# Designing a Minibinder for a NUDIX Hydrolase, One Question at a Time

The target is a NUDIX-family hydrolase from Lachnospiraceae, possibly a single domain of the full protein. The binder is a minibinder of 66 residues built mainly from two helices.

Target sequence: MELLKKFDAQNYKDTTSVFEKYTIRGIIVRDGKIAMQCSKEGEYKIPGGGMEAGETYVEALAREVKEETGLFIIPEKAVELGEILEVRKDIFEDTKKFICHSLFYYCEETGEEAPIHLTKSEIAKGYCLKWATPQEIYDTNIAMEKDPWIIRDTAFIKMILDGKIAALHGIL

Starting binder sequence: MKKVKDLTFEERAKLAKKLAQAYLEEEGLEGASIAEKRKLAEIIFDELGSLPELDDIEFPDSMYEQ

Here is the predicted structure of the unmutated complex.
């Protein structure tokens, strides 16, 4: 998958082991708007998450999108958009280098919907599905972003706005 | 003193690590593995960032300063 951006803190020269993680994020479009998880404070997150044992990337994505938004994607039609890489010293263990691969896909939906099934922390944040334009997502998030995963998602949305995601031309 | 809701990502992580250590000491669980300690810190970190009843709680600066 094409590397779109690297957030490199360059603070890990004294680390001795690596913690490596993959997250899969889905871009689902209706009428020029993207399906987003929106917190009660109005902050936007792109639907997706980590892999469970035995899942392919698109299986993990389909599961997370369904749980978080109630939307069903068509995994065999998913289109790779690119990767954002985050590299830093792990915030919990000073001897570990943290590496996170965020893989972004364009997803077509089946049109079916299910009830959402959120984690306790997601419920507490008041996440709900909201359809928003890339410009609305960017403007909202840039005013309030402070967590790395929001900064990452906001950077991806900025690339969409700048026309840098070729596979989304004519779709957004 | 800062409120939990006003902490940066790094400050919240340091607070979570300190609270995890304090919990383990109070419970007599100082022998927990590195992995178990990390997992507890992650749980506390997630709660600090998501539970609104924690937003206005304040801690001394030593609990979160880098």
């Amino acid at each position: 998958m094409e590397l779109l951006k690297k957030f490199d803190a360059q603070n890990y020269k004294d680390t001795t082991s690596v913690f490596e993680k993959y997250t899969i994020r889905g871009i689902i479009v209706r009428d020029g708007k993207i399906a987003m998880q929106c917190s009660k404070e109005g902050e936007y997150k792109i639907p997706g998450g980590g892999m469970e044992a035995g899942e392919t990337y698109v299986e993990a994505l389909a599961r997370e999108v369904k749980e978080e938004t109630g939307l069903f994607i068509i995994p065999e039609k998913a289109v790779e958009l690119g990767e954002i890489l985050e590299v830093r010293k792990d915030i919990f263990e000073d001897t570990k280098k943290f590496i996170c691969h965020s893989l972004f896909y364009y997803c077509e939906e089946t049109g079916e919907e299910a009830p959402i099934h959120l984690t306790k922390s997601e419920i507490a944040k008041g996440y709900c599905l909201k359809w928003a334009t890339p410009q609305e997502i960017y403007d909202t998030n840039i005013a309030m972003e402070k967590d790395p995963w929001i900064i990452r998602d906001t950077a991806f949305i900025k690339m969409i706005l700048d026309g840098k995601i070729a596979a989304l031309h004519g779709i957004l | 003193m800062k409120k939990v809701k006003d902490l940066t990502f790094e400050e919240r992580a340091k607070l979570a690590k300190k609270l995890a250590q304090a919990y383990l000491e109070e419970e007599g669980l100082e022998g927990a593995s590195i992995a178990e300690k990390r997992k507890l810190a992650e749980i506390i970190f997630d709660e600090l960032g998501s539970l609104p009843e924690l937003d206005d709680i304040e801690f001394p600066d030593s609990m979160y300063e880098q």

The site on the target is mixed in character. Its strands contribute F19, R88 and F98, and its loops contribute K40, D90, I91, F92, E93, D94 and D147. Its helices add K120, S121, A124, K125, P148 and W149. Greasy and aromatic side chains therefore sit among acidic ones, with a few lysines and an arginine nearby.

Nothing here was measured: the structures are models, and each effect is inferred by comparing how a structure prediction model rates the interfaces. Every round mutates the current baseline, and a mutant replaces that baseline only if it is predicted to be better.

## 1. I34A and L51F

What happens when I34, in the binder's helix 2, becomes alanine and L51, in the loop after that helix, becomes phenylalanine?

The double mutant is a better predicted binder than the start, and it becomes the baseline. The starting design has no trustworthy modelled pose, so there are no old contacts to compare. In the new model, F51 rests against the target's K120, S121 and A124, while A34 only grazes E93. A broad aromatic ring probably suits this patch, though the two mutations are not separated.

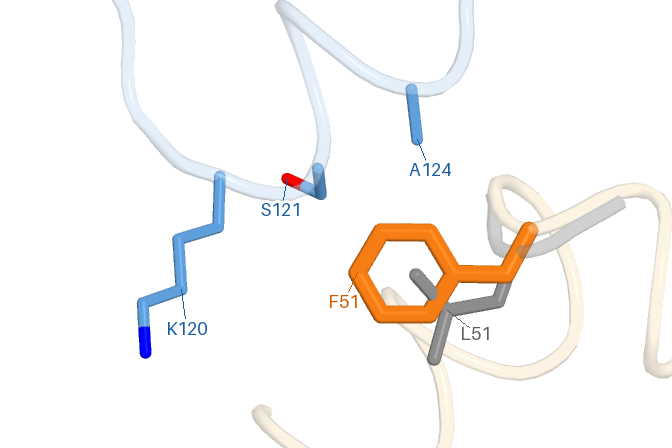
Close-up of L51F, with the old side chain in gray, the new one in orange and the target's K120, S121 and A124 in blue. These views use one predicted model apiece and draw its polar contacts as dashes; the text counts only contacts that most of the models share.

## 2. D46E

D46 lies in helix 2 and hydrogen-bonds to the target's S121. Does glutamate, with the same charge and a slightly longer side chain, do the job as well?

Predicted binding is essentially unchanged, so the baseline stays. E46 still lies against S121 but no longer forms the hydrogen bond. Contact and charge both persist, which may be why the swap costs so little in the prediction.

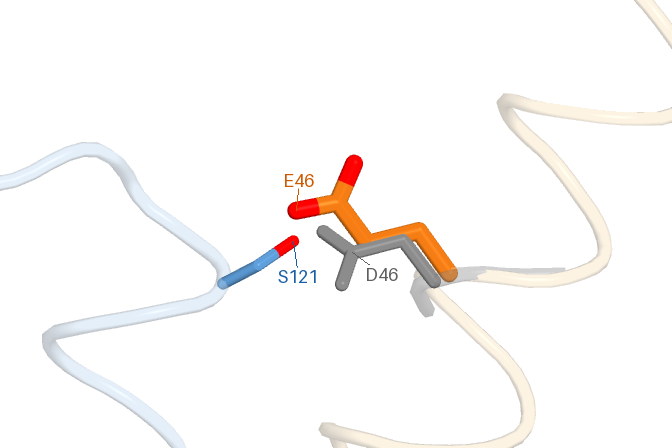
Close-up of D46E beside the target's S121.

## 3. R12K, F45M and S50N

Three binder positions change together: R12 in helix 1, and F45 and S50 in helix 2. How does the trio compare with the baseline?

It is a poorer predicted binder, and the baseline stays. R12 forms a salt bridge with the target's D147, whereas K12 hardly reaches it. F45 packs against F92 and W149, but M45 keeps only F92. N50 holds the same neighbors as S50, namely S121 and K125, and the unmutated R38 loses its packing against E93. The weakened charge pairing and the lost aromatic contact are both plausible causes, and this round cannot divide the blame.

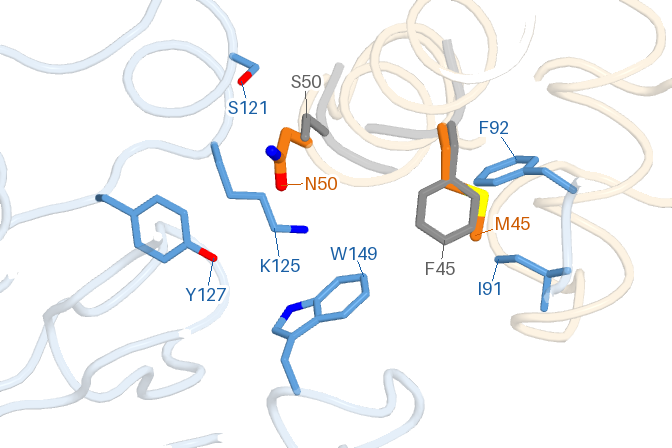
Close-up of S50N and F45M, with the target's I91, F92, S121, K125, Y127 and W149.

## 4. D55A

D55 sits in the binder's C-terminal loop. Does it matter if its charged side chain is cut back to alanine?

It does: D55A comes out ahead in the prediction and becomes the baseline. Neither D55 nor A55 has a steady contact with the target, so the contacts do not explain the gain.

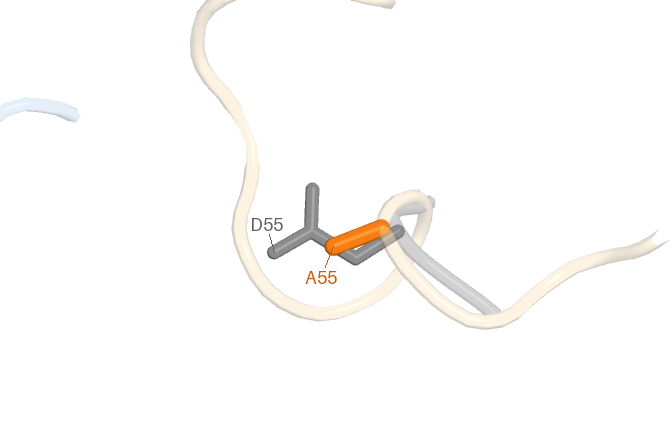
Close-up of D55A, where no target residue is close enough to be drawn.

## 5. A13G

A13, in helix 1, packs on the target's I91. What follows from removing its methyl group to leave glycine?

A13G is predicted to stabilize the complex, and it joins the baseline. G13 lightly touches I91 and F92, so the side-chain contact has shrunk while the prediction has improved. Glycine's small size may be what suits this spot, but the contacts alone do not show why.

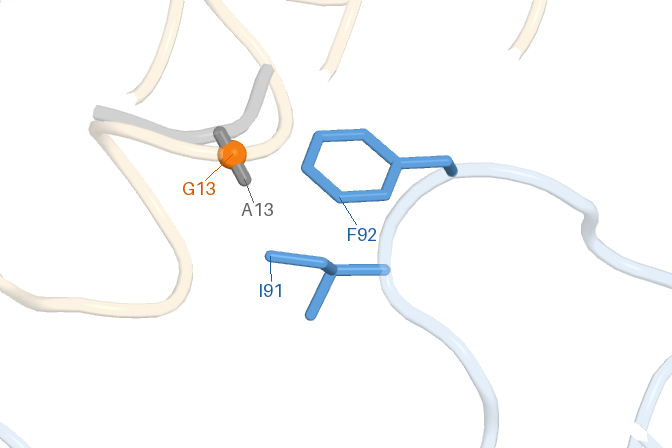
Close-up of A13G, with the target's I91 and F92.

## 6. K17R, R38Y and F51W

Two basic residues, K17 in helix 1 and R38 in helix 2, become arginine and tyrosine, while F51 in the loop becomes tryptophan. Can the interface absorb all three?

Apparently not: predicted binding is much weaker, and the baseline stays. R17 keeps K17's packing on F92 and its salt bridge with D94, and adds a hydrogen bond to the backbone of F92. W51 still packs on A124, as F51 does. The clear loss is at 38, where arginine has salt bridges with D90 and E93 and packs on F19, F92 and E93. Y38 keeps F92 and hydrogen-bonds to D90, but has no positive charge to offer these acids. That makes R38Y the likeliest culprit, though it is not tested alone.

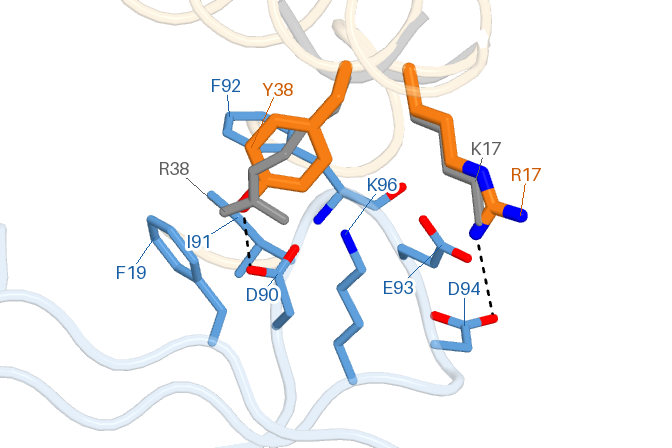
Close-up of R38Y and K17R, with the target's F19, D90, I91, F92, E93, D94 and K96.

## 7. D6S and S50Q

D6, in the N-terminal loop, loses its charge to serine, and S50, near the end of helix 2, grows into glutamine. Does a longer polar side chain at 50 help?

The pair is expected to hurt binding badly, and the baseline stays. Q50 gains a hydrogen bond to the target's S121, but the packing on K125 is gone. S6 loses D6's faint contact with K146, and the neighboring L7 loses a backbone hydrogen bond to that same lysine. F51 does pick up packing on S121. The added hydrogen bond evidently does not compensate, but these modest changes do not fully account for so large a drop.

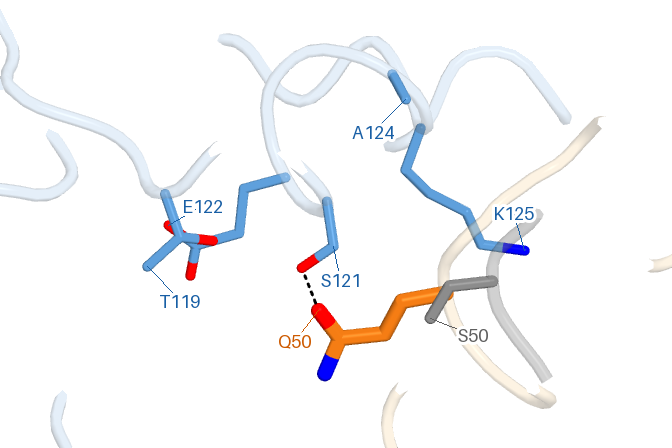
Close-up of S50Q, with the target's T119, S121, E122, A124 and K125.

## 8. K17M, E25K and S50A

Now K17 becomes methionine, E25, also in helix 1, becomes lysine, and S50 becomes alanine. K17 has a salt bridge with the target's D94, so can it be spared?

In this combination it can: the triple mutant is a better predicted binder and becomes the baseline. M17 keeps the packing on F92 and gives up the salt bridge, while the nearby K14 forms one with D94 instead. A50 packs on S121 and K125 just as S50 does, and residue 25 has no steady contact before or after. K5 and L7 lose backbone hydrogen bonds to K146, and R38 loses its packing on E93. A greasy side chain probably suits F92 once another lysine answers D94, but the gain belongs to the set.

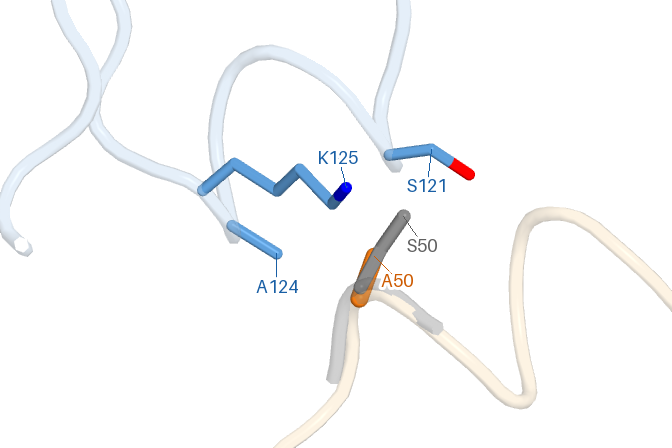
Close-up of S50A, with the target's S121, A124 and K125.

## 9. F45I

In the current baseline, F45 packs on the target's I91, F92 and W149. Would isoleucine, greasy but not aromatic, serve instead?

F45I is predicted to destabilize the complex, so the baseline stays. I45 holds on to F92 alone, and F9 loses its packing on R88. D46 gains a hydrogen bond to S121 and a salt bridge with K125, yet these do not rescue the design. With only one mutation in play, the result suggests that this greasy, aromatic pocket favors a ring at 45.

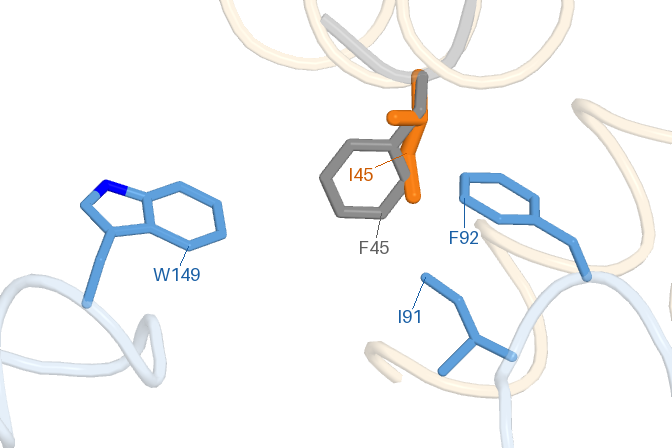
Close-up of F45I, with the target's I91, F92 and W149.

## 10. S33P

S33 lies in the loop just before helix 2. Does the more rigid proline change anything there?

Hardly: S33P comes out level with the baseline, which stays. Neither side chain has a steady contact with the target, which fits the flat result.

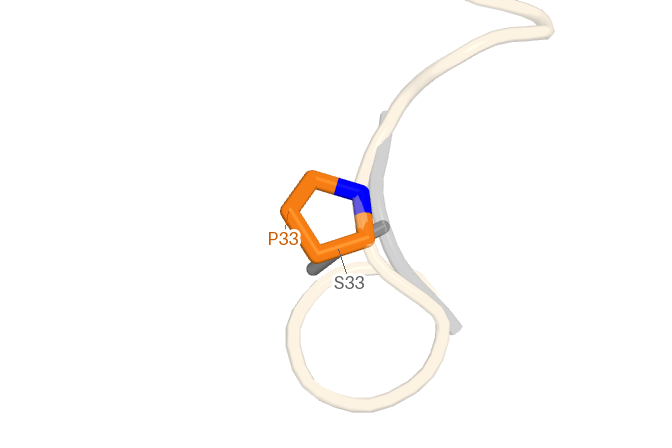
Close-up of S33P, where no target residue is close enough to be drawn.

## 11. E26A, E27K and Q66N

E26 and E27 sit near the end of helix 1, and Q66 is the binder's last residue. What do alanine, lysine and asparagine do in their places?

Together they leave predicted binding about where it was, and the baseline stays. None of the three positions has a steady target contact before or after. R38 regains packing on E93, with no visible benefit. Changes of charge this far from the contacts seem to matter little.

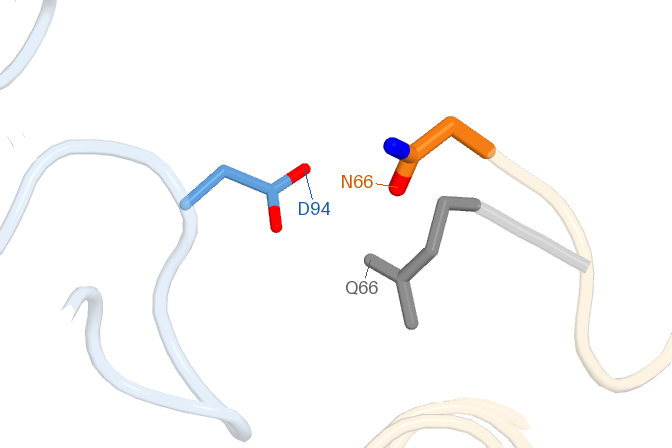
Close-up of Q66N, with the target's D94.

## 12. F45M, E47I and P52E

F45 becomes methionine again, this time alongside E47I in helix 2 and P52E in the following loop. Could a new charge at 52 pay for the change at 45?

It does not seem to: the triple mutant comes out behind in the prediction, and the baseline stays. E52 does form a salt bridge with the target's K40, and D46 gains a hydrogen bond to S121. Against that, M45 keeps I91 and F92 but loses W149, I47 gives up a faint touch on S121, and R12 now sits near the like-charged K146. The lost aromatic partner for W149 is a likely cause, in keeping with F45I, though the mutations are not separated.

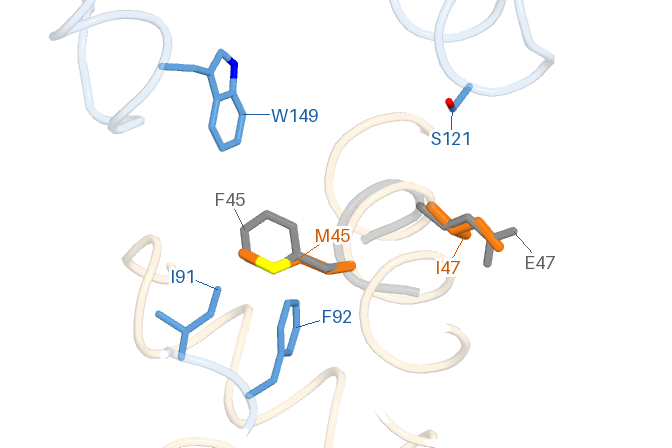
Close-up of F45M and E47I, with the target's I91, F92, S121 and W149.

## 13. K5E and R38H

K5, in the N-terminal loop, reverses its charge, and R38 becomes histidine. Is histidine enough of a stand-in for arginine?

The prediction says no: the double mutant is a far poorer predicted binder, and the baseline stays. H38 packs on F19, D90, F92 and E93 and hydrogen-bonds to D90, so it is hardly short of contacts. What it lacks is R38's salt bridges with D90 and E93. E5 brushes K146, and M17 gains packing on E93, without rescuing the design. A full positive charge at 38 is probably what counts, although K5E may contribute to the loss.

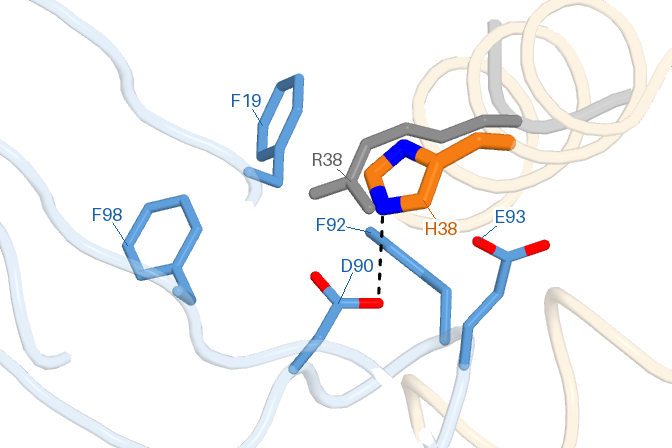
Close-up of R38H, with the target's F19, D90, F92, E93 and F98.

## 14. I44A, A50M and E53Q

I44 in helix 2 shrinks to alanine, A50 grows into methionine, and E53 in the loop becomes glutamine. Does more grease at 50 strengthen the interface?

Not in this company: predicted binding is much weaker, and the baseline stays. M50 packs on K120, S121 and A124 but leaves K125, while F51 loses its packing on K120 and A124. The larger side chain may be crowding F51 out of its place. Positions 44 and 53 have no steady target contacts, but their share in the loss cannot be ruled out.

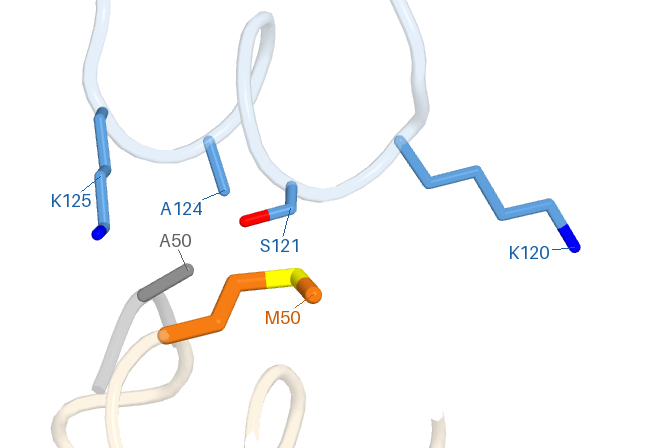
Close-up of A50M, with the target's K120, S121, A124 and K125.

## 15. G13A, K14R and L48A

G13 returns to alanine, its neighbor K14 becomes arginine, and L48 in helix 2 is trimmed to alanine. Is arginine as good as lysine for the target's D94?

The trio is expected to hurt binding severely, and the baseline stays. A13 packs more fully on I91 and F92, but R14 has no steady contact, so K14's salt bridge with D94 disappears. L48 touches nothing steadily on the target in either form. Losing that charge pairing is a reasonable suspect, but three changes at once leave the cause open.

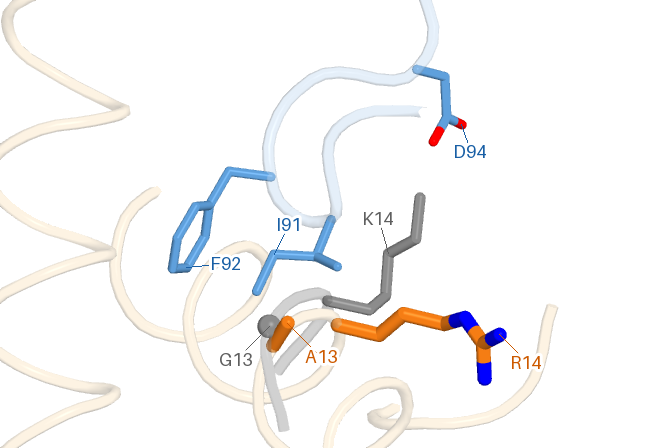
Close-up of G13A and K14R, with the target's I91, F92 and D94.

## 16. A35S

A35 lies near the start of helix 2. Does a small polar side chain make a difference there?

None to speak of: A35S is neither better nor worse in the prediction, and the baseline stays. Residue 35 has no steady target contact as alanine or as serine, which is consistent with the result.

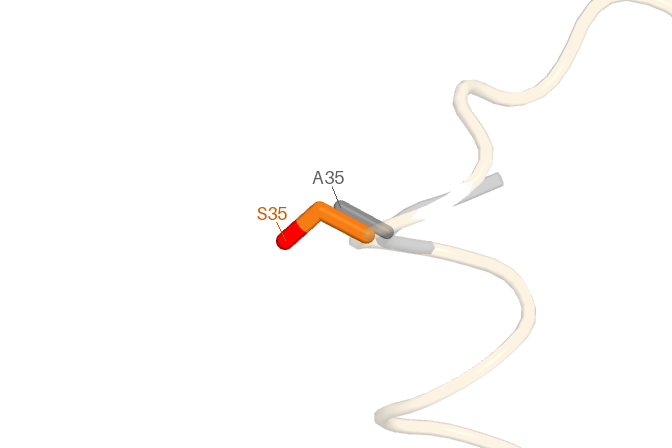
Close-up of A35S, where no target residue is close enough to be drawn.

## The best design

The strongest predicted binder is the baseline set in round 8. It carries I34A, L51F, D55A, A13G, K17M, E25K and S50A, and it is far better in the prediction than the starting design. Its modelled interface is also a confident one.

Final binder sequence: MKKVKDLTFEERGKLAMKLAQAYLKEEGLEGASAAEKRKLAEIIFDELGAFPELADIEFPDSMYEQ

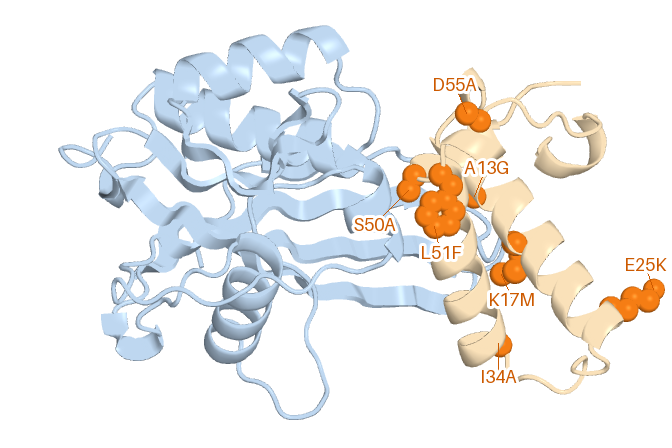
The whole final complex, with the target in pale blue, the binder in pale orange and the side chains that differ from the start as orange spheres.

## What this target wants from a binder

The predictions favor an aromatic core ringed by well-placed positive charges. At the center is F45, against the target's I91, F92 and W149. Isoleucine alone does worse there, and methionine does worse in both of its combinations, so a phenylalanine is the safest choice. F9 supports it by packing on R88, I91, P148 and W149, and M17 and A41 add greasy contact with F92.

The target's acids call for basic partners. R38 pairs with D90 and E93, and both groups of mutations that replace it fare far worse. R12 pairs with D147 and K14 with D94; the conservative swaps R12K and K14R each lose the salt bridge, though each is tested only alongside other changes.

At the far end of helix 2, the predictions favor a small residue at 50, where alanine is in the best design and the sets with asparagine, glutamine or methionine all lose. Beside it, F51 covers K120 and A124. Glycine is favored at 13, although the contacts do not say why.

The things to avoid are losing the ring at 45, the charge at 38 or the small side chain at 50, and trusting a single new hydrogen bond or salt bridge to make up for such a loss. Positions away from the target, such as 33 and 35, tolerate the changes tried, but D55A is a reminder that a residue without contacts can still shift the prediction.